Biochemist: A histidine sits on one of the helices at this site, with acidic and hydrophobic side chains nearby. The target is a DUF86 domain-containing protein from Bacillota, possibly a single domain of it.

Target: MKEHERNARILSSIISYCEQIDTTVRHFGKEYKIFLNNPIYRNAVSLCILQIGEQVGHLSDNFKLLHKEIPWRDIKLMRNIVAHRYGTVDHSITWDVVENDIPALEAFCRNILKKES

Starting nanobody: DVQLVESGGGLVQAGGSLRVSCAASGRTDDIAATGWFRQAPGKEREFVAAIRYSTDSTYYADSVKGRFTISRDSAKNTVYLQMNSLKPEDTAVYYCAASEYVSLNSERVLKHVDYWGQGTQVTVSS

A model of the two together, with the target as the first chain:
């Protein structure tokens, strides 16, 4: 598989996880109190965040250099919210990711795919 | 975990310069941003400067812009704050701060701080 095709598939996978987070939010409710009080909701979101981090790790270095304006390392490290804070009672950081970072990430990925198609 | 150790504080005359350092050890691959806060006697801890590791973008409080410069040496896992044109109102304990998370679109680089240093005293005499 050519590098361009593999990177496009990775971006599409990231978009799919962003869409799954959006679907999860619509299903359970777009309110922090609901998120805070429902571990099934938090687990569904957290799995998607972990997978996004894994997918970013598979993007080629040349691709990341072509898109330097995107903070790829920060996106990869997004998993730390889940990996290092899973057992905390304060889920506000994860909710911040859901509300602010996921839409931005989806837009980054869709814009790249639009320009390169 | 991550440990942050500050050094380089001290006494300096107004108009002088001082450089403080923050050495990180432990699981440093997970650090997304490092920066500095300061706390003067009787005041709340306030943001001073930060550097985002992914882009090397730097951020400063208005009160220090043009006088302070943050930089890092990734090989040494060390972040520096060069403080020039120091004023008596810069007198404070300076704390190193680091976070494993930085919002993707944020001027709020150290909104969430995961690790704090012990602090180093900077005193600016008139």
């Amino acid at each position: 598989m050519k590098e361009h095709e593999r990177n496009a598939r990775i971006l599409s996978s990231i978009i799919s996880y962003c869409e799954q987070i959006d679907t999860t939010v619509r299903h359970f409710g777009k309110e922090y109190k609901i998120f805070l009080n429902n571990p099934i909701y938090r687990n569904a979101v957290s799995l998607c965040i972990l997978q996004i981090g894994e997918q970013v790790g598979h993007l080629s270095d040349n691709f990341k250099l072509l898109h330097k304006e995107i903070p790829w390392r920060d996106i990869k490290l997004m998993r730390n919210i889940v990996a290092h804070r899973y057992g905390t009672v304060d889920h506000s950081i994860t909710w911040d990711v859901v509300e602010n970072d996921i839409p931005a990430l989806e837009a980054f990925c869709r814009n790249i795919l639009k320009k390169e198609s | 975990d991550v440990q942050l150790v500050e050094s380089g504080g001290g006494l300096v005359q107004a108009g002088g310069s001082l450089r403080v350092s923050c050495a990180a050890s432990g699981r440093t691959d997970d650090i997304a941003a490092t920066g500095w806060f300061r706390q003067a006697p009787g005041k709340e801890r306030e943001f001073v400067a930060a550097i985002r590791y992914s882009t090397d973008s730097t951020y400063y409080a208005d009160s220090v812009k043009g006088r302070f410069t943050i930089s890092r040496d990734s090989a040494k896992n060390t972040v520096y704050l060069q403080m020039n044109s120091l004023k008596p109102e810069d007198t404070a304990v300076y704390y190193c701060a680091a976070s494993e998370y930085v919002s993707l679109n944020s001027e709020r680089v150290l909104k969430h701080v995961d690790y704090w240093g012990q602090g180093t005293q900077v005193t600016v005499s008139s």

Structural biologist: Every structure here, and every gain, loss or draw, is a computed estimate rather than a measurement. Numbering runs sequentially along each chain, without an antibody scheme. Mutations are always in the binder, and each mutant is built on the running best and compared with it.

Biochemist: Take leucine in place of Glu100 and aspartate in place of Leu104, both in CDR3. Glu100 hydrogen-bonds to the target's His84; Leu104 lies against its Asp74, Ile75, Met78 and Asp101. Do they make a better predicted binder?

Structural biologist: No, a worse one. Leu100 still meets His84, but its hydrogen bond is now from the backbone to the target's Asn80. Asp104 keeps only a backbone bond to Asp101. Burying a carboxylate beside acidic and greasy residues is probably costly.

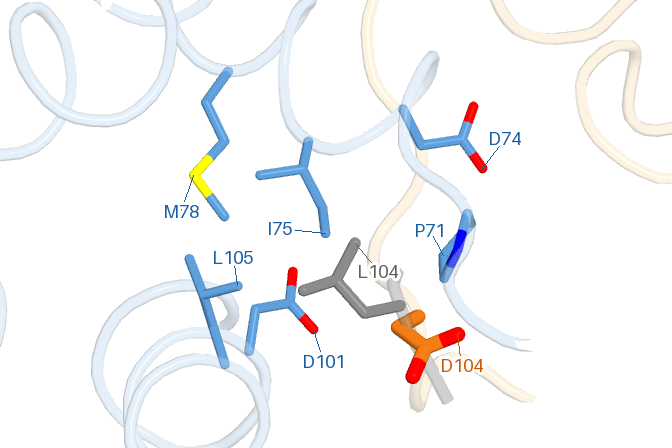
Aspartate in place of Leu104 near the target's Ile75, Met78 and Asp101, with the old side chain gray, the new one orange and target residues blue. Only one of the repeated predictions is pictured each time, with dashes for its possible hydrogen bonds; some don't hold up in repeat predictions, and the text doesn't count them.

Biochemist: Now pair aspartate in place of Leu104 with glutamine in place of Asp114, which forms a salt bridge from CDR3 to the target's Arg85. Is predicted binding up, down or flat?

Structural biologist: Down, a long way. Asp104 loses the leucine's packing and backbone bond, Gln114 only grazes Arg85, and the binder's Glu100 lets go of His84. The losses may compound.

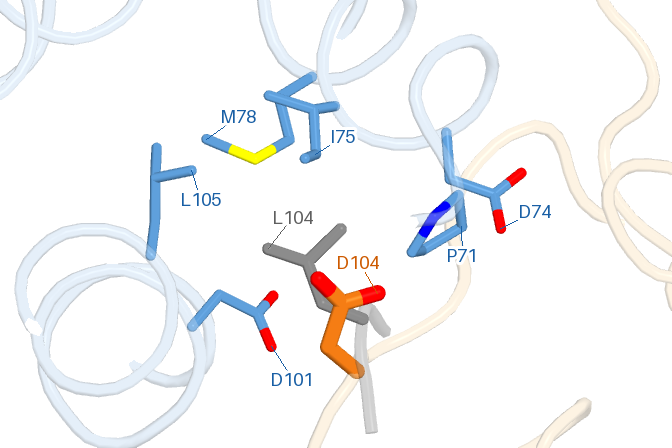
Aspartate in place of Leu104 beside the target's Pro71, Ile75 and Asp101.

Biochemist: In CDR2, Arg52 forms a salt bridge and Ser54 a hydrogen bond with the target's Asp74. Would I regret ordering lysine in place of Arg52 and tyrosine in place of Ser54?

Structural biologist: Probably; predicted binding gets worse. Lysine keeps the bridge, while tyrosine trades the hydrogen bond for contact with the target's Pro71 and Arg73. Asp74 may prefer its original polar partners.

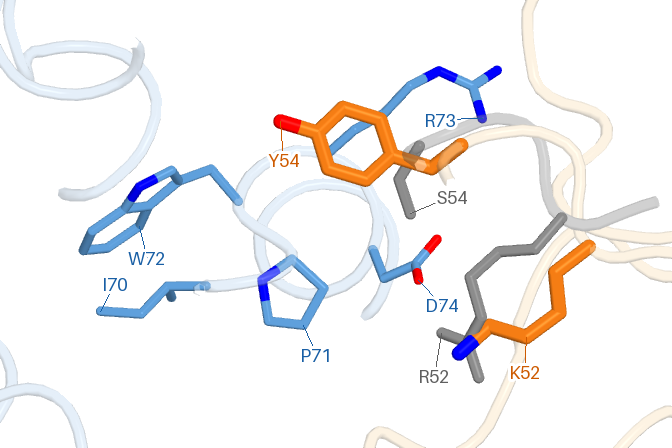
Tyrosine in place of Ser54 and lysine in place of Arg52 near the target's Pro71, Arg73 and Asp74.

Biochemist: Ile31, in CDR1, bonds to the target's Arg73 through its backbone. Is looser binding expected with alanine in place of Ile31 and threonine in place of Leu104, the Met78 contact?

Structural biologist: Yes, looser. Ala31 keeps the backbone bond. Thr104 adds a hydrogen bond to the target's Asp101 but no longer reaches Met78, so lost hydrophobic packing is a plausible cause.

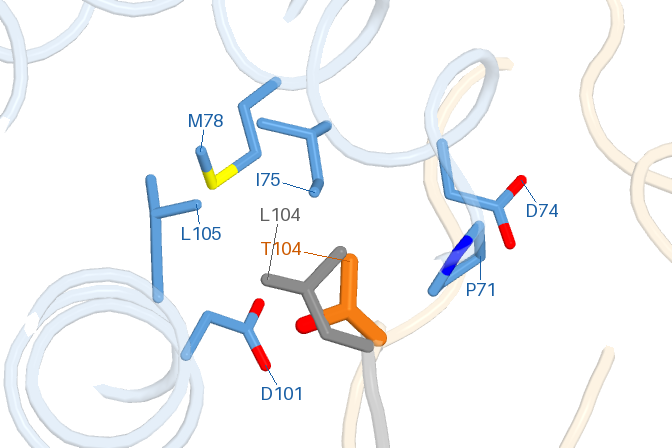
Threonine in place of Leu104 among the target's Asp74, Ile75, Met78 and Asp101.

Biochemist: Next door, Ala32 only brushes the target's Arg73, Asp74 and Leu77. Do threonine in place of Ile31 and valine in place of Ala32 make a better binder?

Structural biologist: No, the prediction is about the same. Valine settles against Leu77 without evident benefit. Threonine keeps the bond to Arg73, as expected for a backbone interaction.

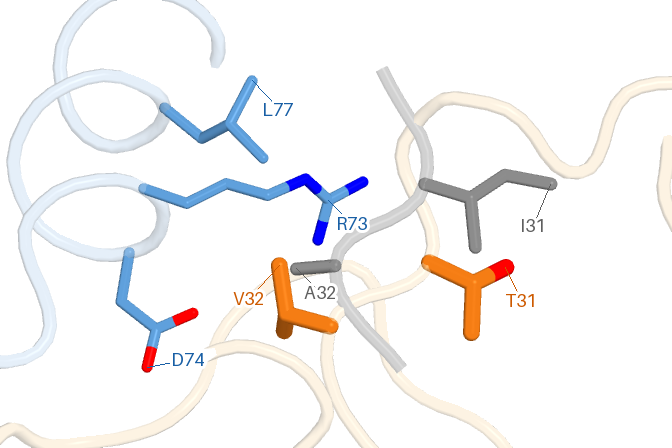
Valine in place of Ala32 and threonine in place of Ile31 by the target's Arg73 and Leu77.

Biochemist: Up, down or flat for serine in place of the lightly engaged Ala32, with glutamate in place of Arg85's partner, Asp114?

Structural biologist: Flat, as modelled. Serine remains marginal and glutamate finds no lasting partner. The binder's Glu100 also loses His84, and its Lys111 loses a salt bridge to the target's Asp96. These polar links look expendable, though new CDR2 contacts with Pro71 may compensate.

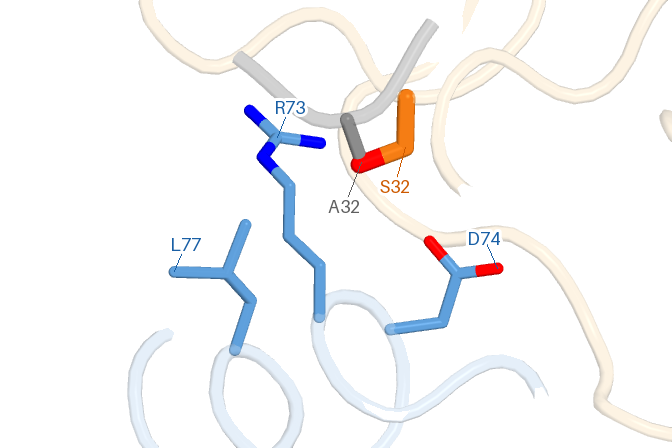
Serine in place of Ala32 near the target's Arg73, Asp74 and Leu77.

Biochemist: In CDR3, Arg108 has no stable contact and His112 rests on the target's Ile93. Would I regret asparagine in place of Arg108 and tyrosine in place of His112?

Structural biologist: No, predicted binding improves, and this becomes the running best. Tyr112 keeps Ile93 and hydrogen-bonds to the target's Asp96, while the binder's Val102 now meets Asp74. A ring with a hydroxyl seems suited to that mixed surface. Asn108 touches nothing steadily, but an indirect contribution is possible.

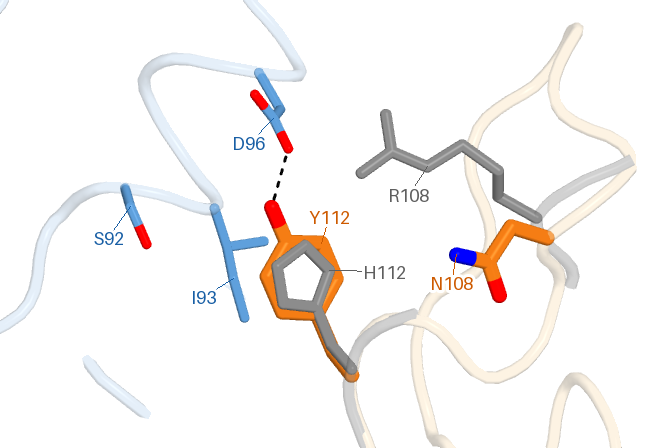
Tyrosine in place of His112 and asparagine in place of Arg108, with the target's Ser92, Ile93 and Asp96.

Biochemist: From there, try valine in place of Glu100, the His84 partner, and arginine in place of Leu104, which contacts Asp74, Ile75 and Asp101. Is the target expected to be held less tightly?

Structural biologist: Yes, less tightly. Val100 lies against the target's Asn80 and His84. Arg104 leaves Ile75 for the target's Ala104 and makes no salt bridge, so the nearby acids apparently don't repay the lost packing.

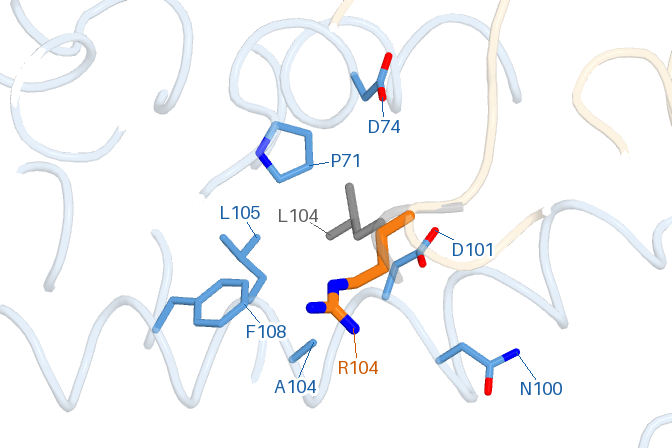
Arginine in place of Leu104 near the target's Asp74, Asp101 and Ala104.

Biochemist: CDR3's Tyr101 nestles among the target's Met78, Ile81, Ile93 and Val97 and hydrogen-bonds to its Asp101. Does arginine in place of Tyr101, with leucine in place of the Asp74-bridging Arg52, make a better binder?

Structural biologist: No, a far worse one by prediction. The complex can't be modelled reliably, so I can't describe new contacts. Removing a salt bridge while pushing charge into a hydrophobic patch could explain that.

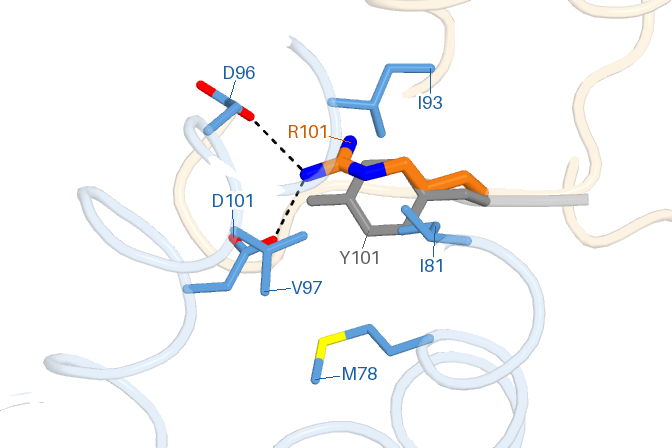
Arginine in place of Tyr101, with the target's Met78, Ile81, Ile93 and Val97.

Biochemist: CDR1's Asp29 bonds to Arg73 through its backbone, and Val102 touches Asp74. Up, down or flat for glutamate in place of Asp29 and arginine in place of Val102?

Structural biologist: Sharply down in the prediction. Arg102 bridges to Asp74 but sits near the target's positive Arg73. The binder shifts, and its residues 29 and 31 lose their backbone bonds to Arg73. Repulsion and crowding are likely contributors.

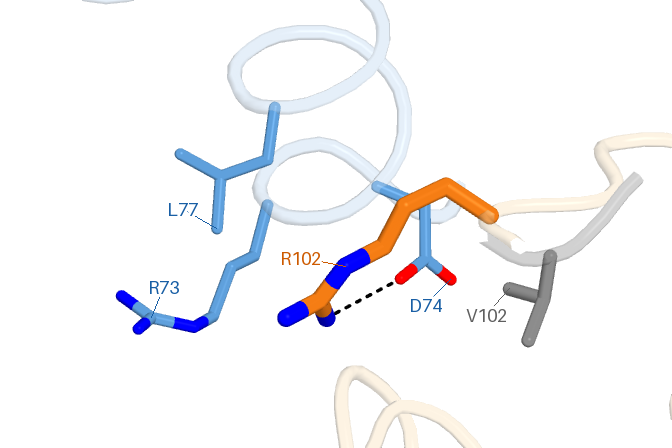
Arginine in place of Val102 beside the target's Arg73, Asp74 and Leu77.

Biochemist: Would I regret threonine in place of that same Val102, plus leucine in place of Asn105, which skims the target's Asn100 and Ala104?

Structural biologist: Not really; predicted binding is essentially unchanged. Threonine, shaped like valine, keeps the Asp74 contact. Leu105 reaches the target's Ala104 and Phe108, but that extra packing appears to buy little.

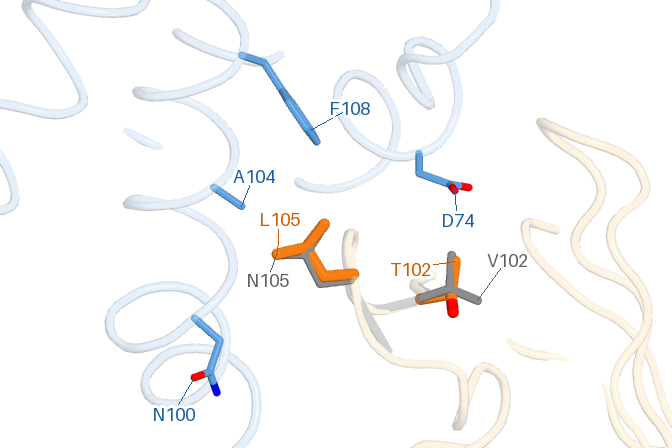
Leucine in place of Asn105 and threonine in place of Val102, with the target's Asp74, Ala104 and Phe108.

Biochemist: Is looser binding predicted with isoleucine in place of the marginal Ala32 and leucine in place of Tyr101, which fills that hydrophobic patch?

Structural biologist: Yes, looser. Ile32 gains contact with Asp74 and Leu77, but Leu101 retains only Ile93. Both it and the binder's Ser103 lose their hydrogen bonds to the target's Asp101. Hydrophobicity alone seems insufficient without tyrosine's reach and hydroxyl.

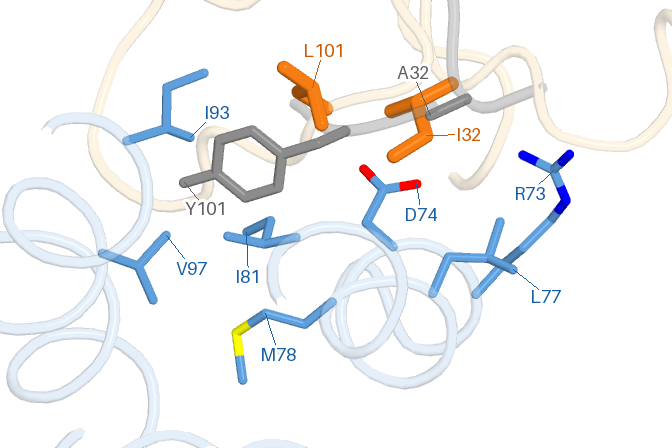
Leucine in place of Tyr101 and isoleucine in place of Ala32, with the target's Leu77, Met78 and Ile93.

Biochemist: CDR2's Tyr53 leans on the target's Arg73. Does arginine in place of Tyr53, with phenylalanine in place of the Ile75-contacting Leu104, make a better predicted binder?

Structural biologist: No, a worse one. Arg53 puts like charges together at Arg73. Phe104 keeps Ile75 and Asp101 but exchanges Asp74 for Pro71. Either repulsion or the ring's fit could be responsible.

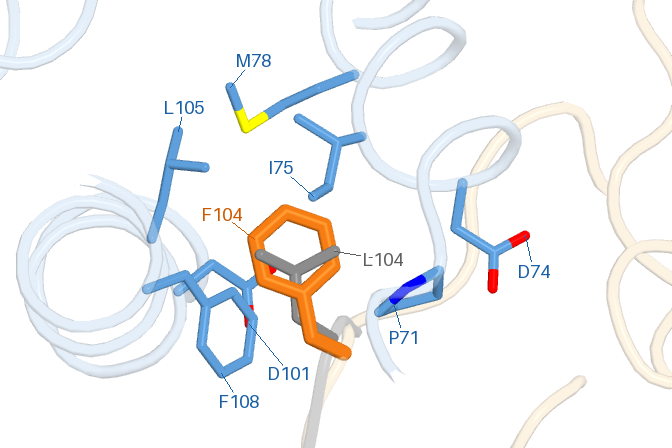
Phenylalanine in place of Leu104 among the target's Pro71, Ile75 and Asp101.

Biochemist: Up, down or flat for leucine in place of Tyr53 and asparagine in place of Asp114, the partners of Arg73 and Arg85?

Structural biologist: Flat, by the estimate. Leucine hardly reaches Arg73 and asparagine loses the Arg85 bridge, suggesting that neither original contact carries much weight.

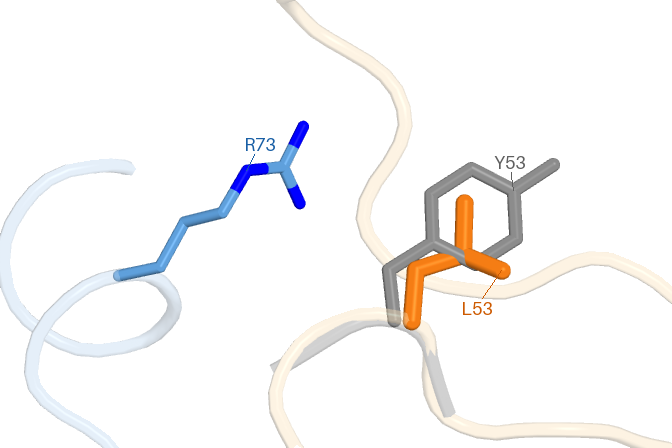
Leucine in place of Tyr53 beside the target's Arg73.

Biochemist: Would I regret tyrosine in place of Arg52, which bridges to Asp74, and histidine in place of Tyr101, in the hydrophobic patch?

Structural biologist: Probably; predicted binding gets much worse. Tyr52 hydrogen-bonds to Asp74 without pairing charges. His101 keeps most of tyrosine's contacts but misses Met78, and the binder's Val102 and Leu104 leave Asp74. A weaker grip around Asp74 and Met78 may explain it.

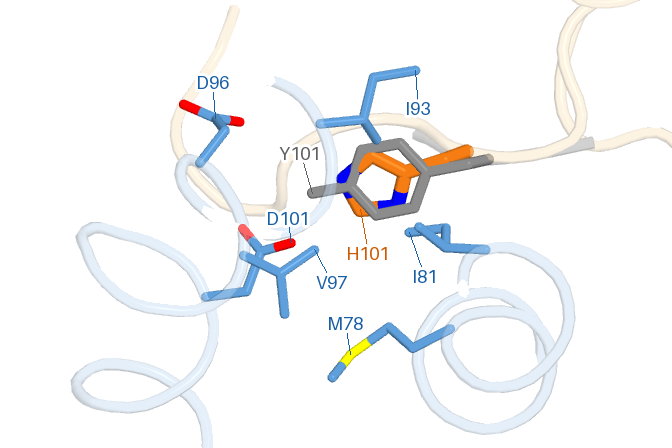
Histidine in place of Tyr101 among the target's Met78, Ile81, Ile93 and Asp101.

Biochemist: Is looser binding expected with leucine in place of the loosely engaged Asn105 and tyrosine in place of Lys111, which bridges to Asp96?

Structural biologist: No, about equally tight. Leu105 meets the target's Ala104, and Tyr111 finds no steady partner, so that bridge again looks dispensable. The binder's Tyr101 also slips off Met78, so losing that contact alone needn't be costly.

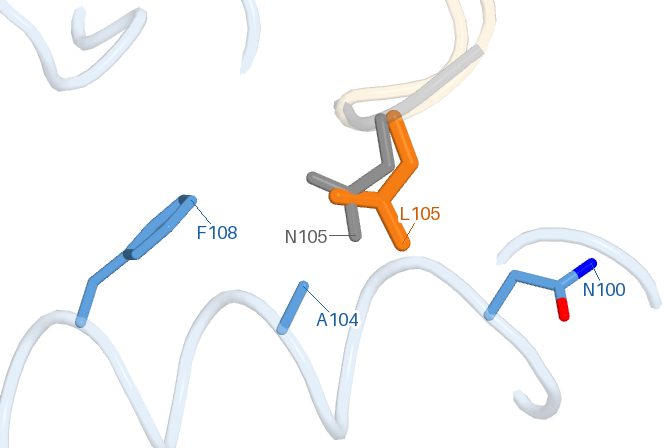
Leucine in place of Asn105 near the target's Asn100, Ala104 and Phe108.

Biochemist: Asn105 skims the surface, and neighbouring Ser106 has no lasting contact. Do threonine in place of Asn105 and lysine in place of Ser106 make a better binder?

Structural biologist: Yes, in the prediction, and this is now the running best. Thr105 stays peripheral, while Lys106 lies along the target's Asn100. Positive charge may suit this acidic neighbourhood, but no new salt bridge appears and the contacts explain little.

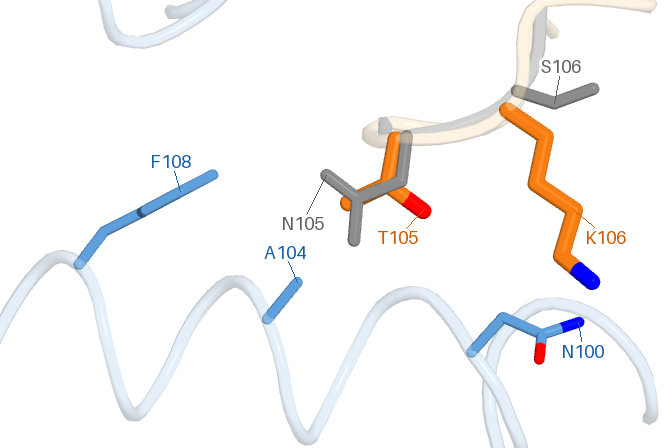
Threonine in place of Asn105 and lysine in place of Ser106 near the target's Asn100 and Ala104.

Biochemist: On that background, up, down or flat for aspartate in place of Ile31, backbone-bonded to Arg73, and tyrosine in place of Leu104, against Ile75 and Met78?

Structural biologist: Far down, as computed. Asp31 keeps the backbone bond. Tyr104 spreads to the target's Pro71 and Phe108 but loses Met78. The ring may fit poorly despite touching more, though the new charge in CDR1 could also hurt.

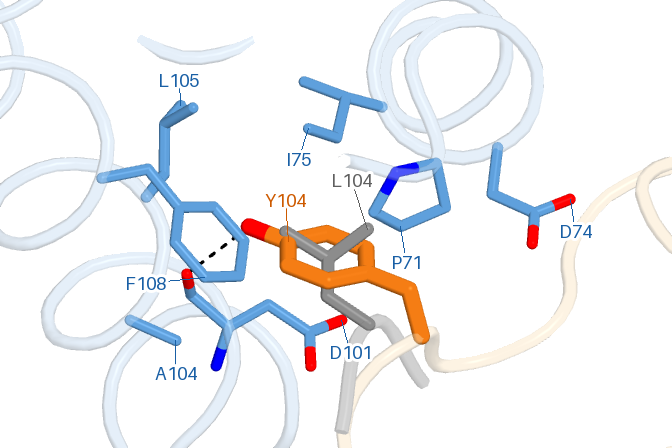
Tyrosine in place of Leu104 among the target's Pro71, Ile75, Asp101 and Phe108.

Biochemist: Which design comes out best overall?

Structural biologist: The one carrying Thr105, Lys106, Asn108 and Tyr112. It is predicted to bind better than the start, with moderate confidence in the interface.

Final design: DVQLVESGGGLVQAGGSLRVSCAASGRTDDIAATGWFRQAPGKEREFVAAIRYSTDSTYYADSVKGRFTISRDSAKNTVYLQMNSLKPEDTAVYYCAASEYVSLTKENVLKYVDYWGQGTQVTVSS

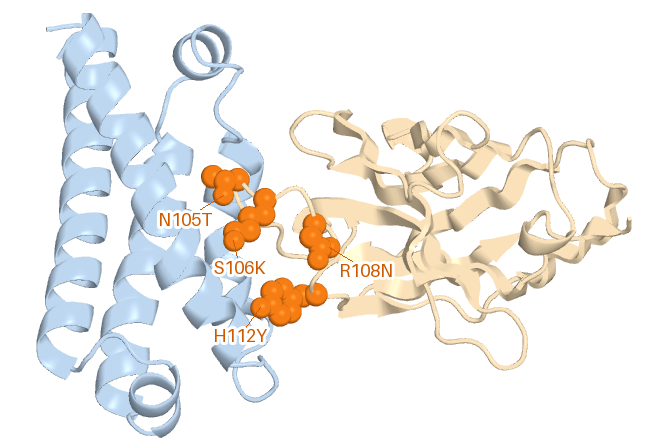
The final complex, with the target pale blue, the binder pale orange and side chains that differ from the start as orange spheres.

Biochemist: So what does this target want?

Structural biologist: The predictions favor tyrosine at binder position 101, covering the target's Met78, Ile81, Ile93 and Val97 while bonding to Asp101. They favor leucine at 104 against Ile75 and Met78, and Arg52 and Ser54 as polar partners for Asp74. Every mutant altering those positions fares worse, though paired mutations blur individual blame.

They also favor tyrosine at 112, spanning Ile93 and Asp96, and lysine at 106, each alongside its companion mutation. Position 102 suits a small branched side chain. CDR1 holds Arg73 through its backbone, and the salt bridges from 111 and 114 seem optional. Avoid positive charge beside the target's Arg73, charge or aromatic bulk at 104, and trading Tyr101 for something smaller or charged.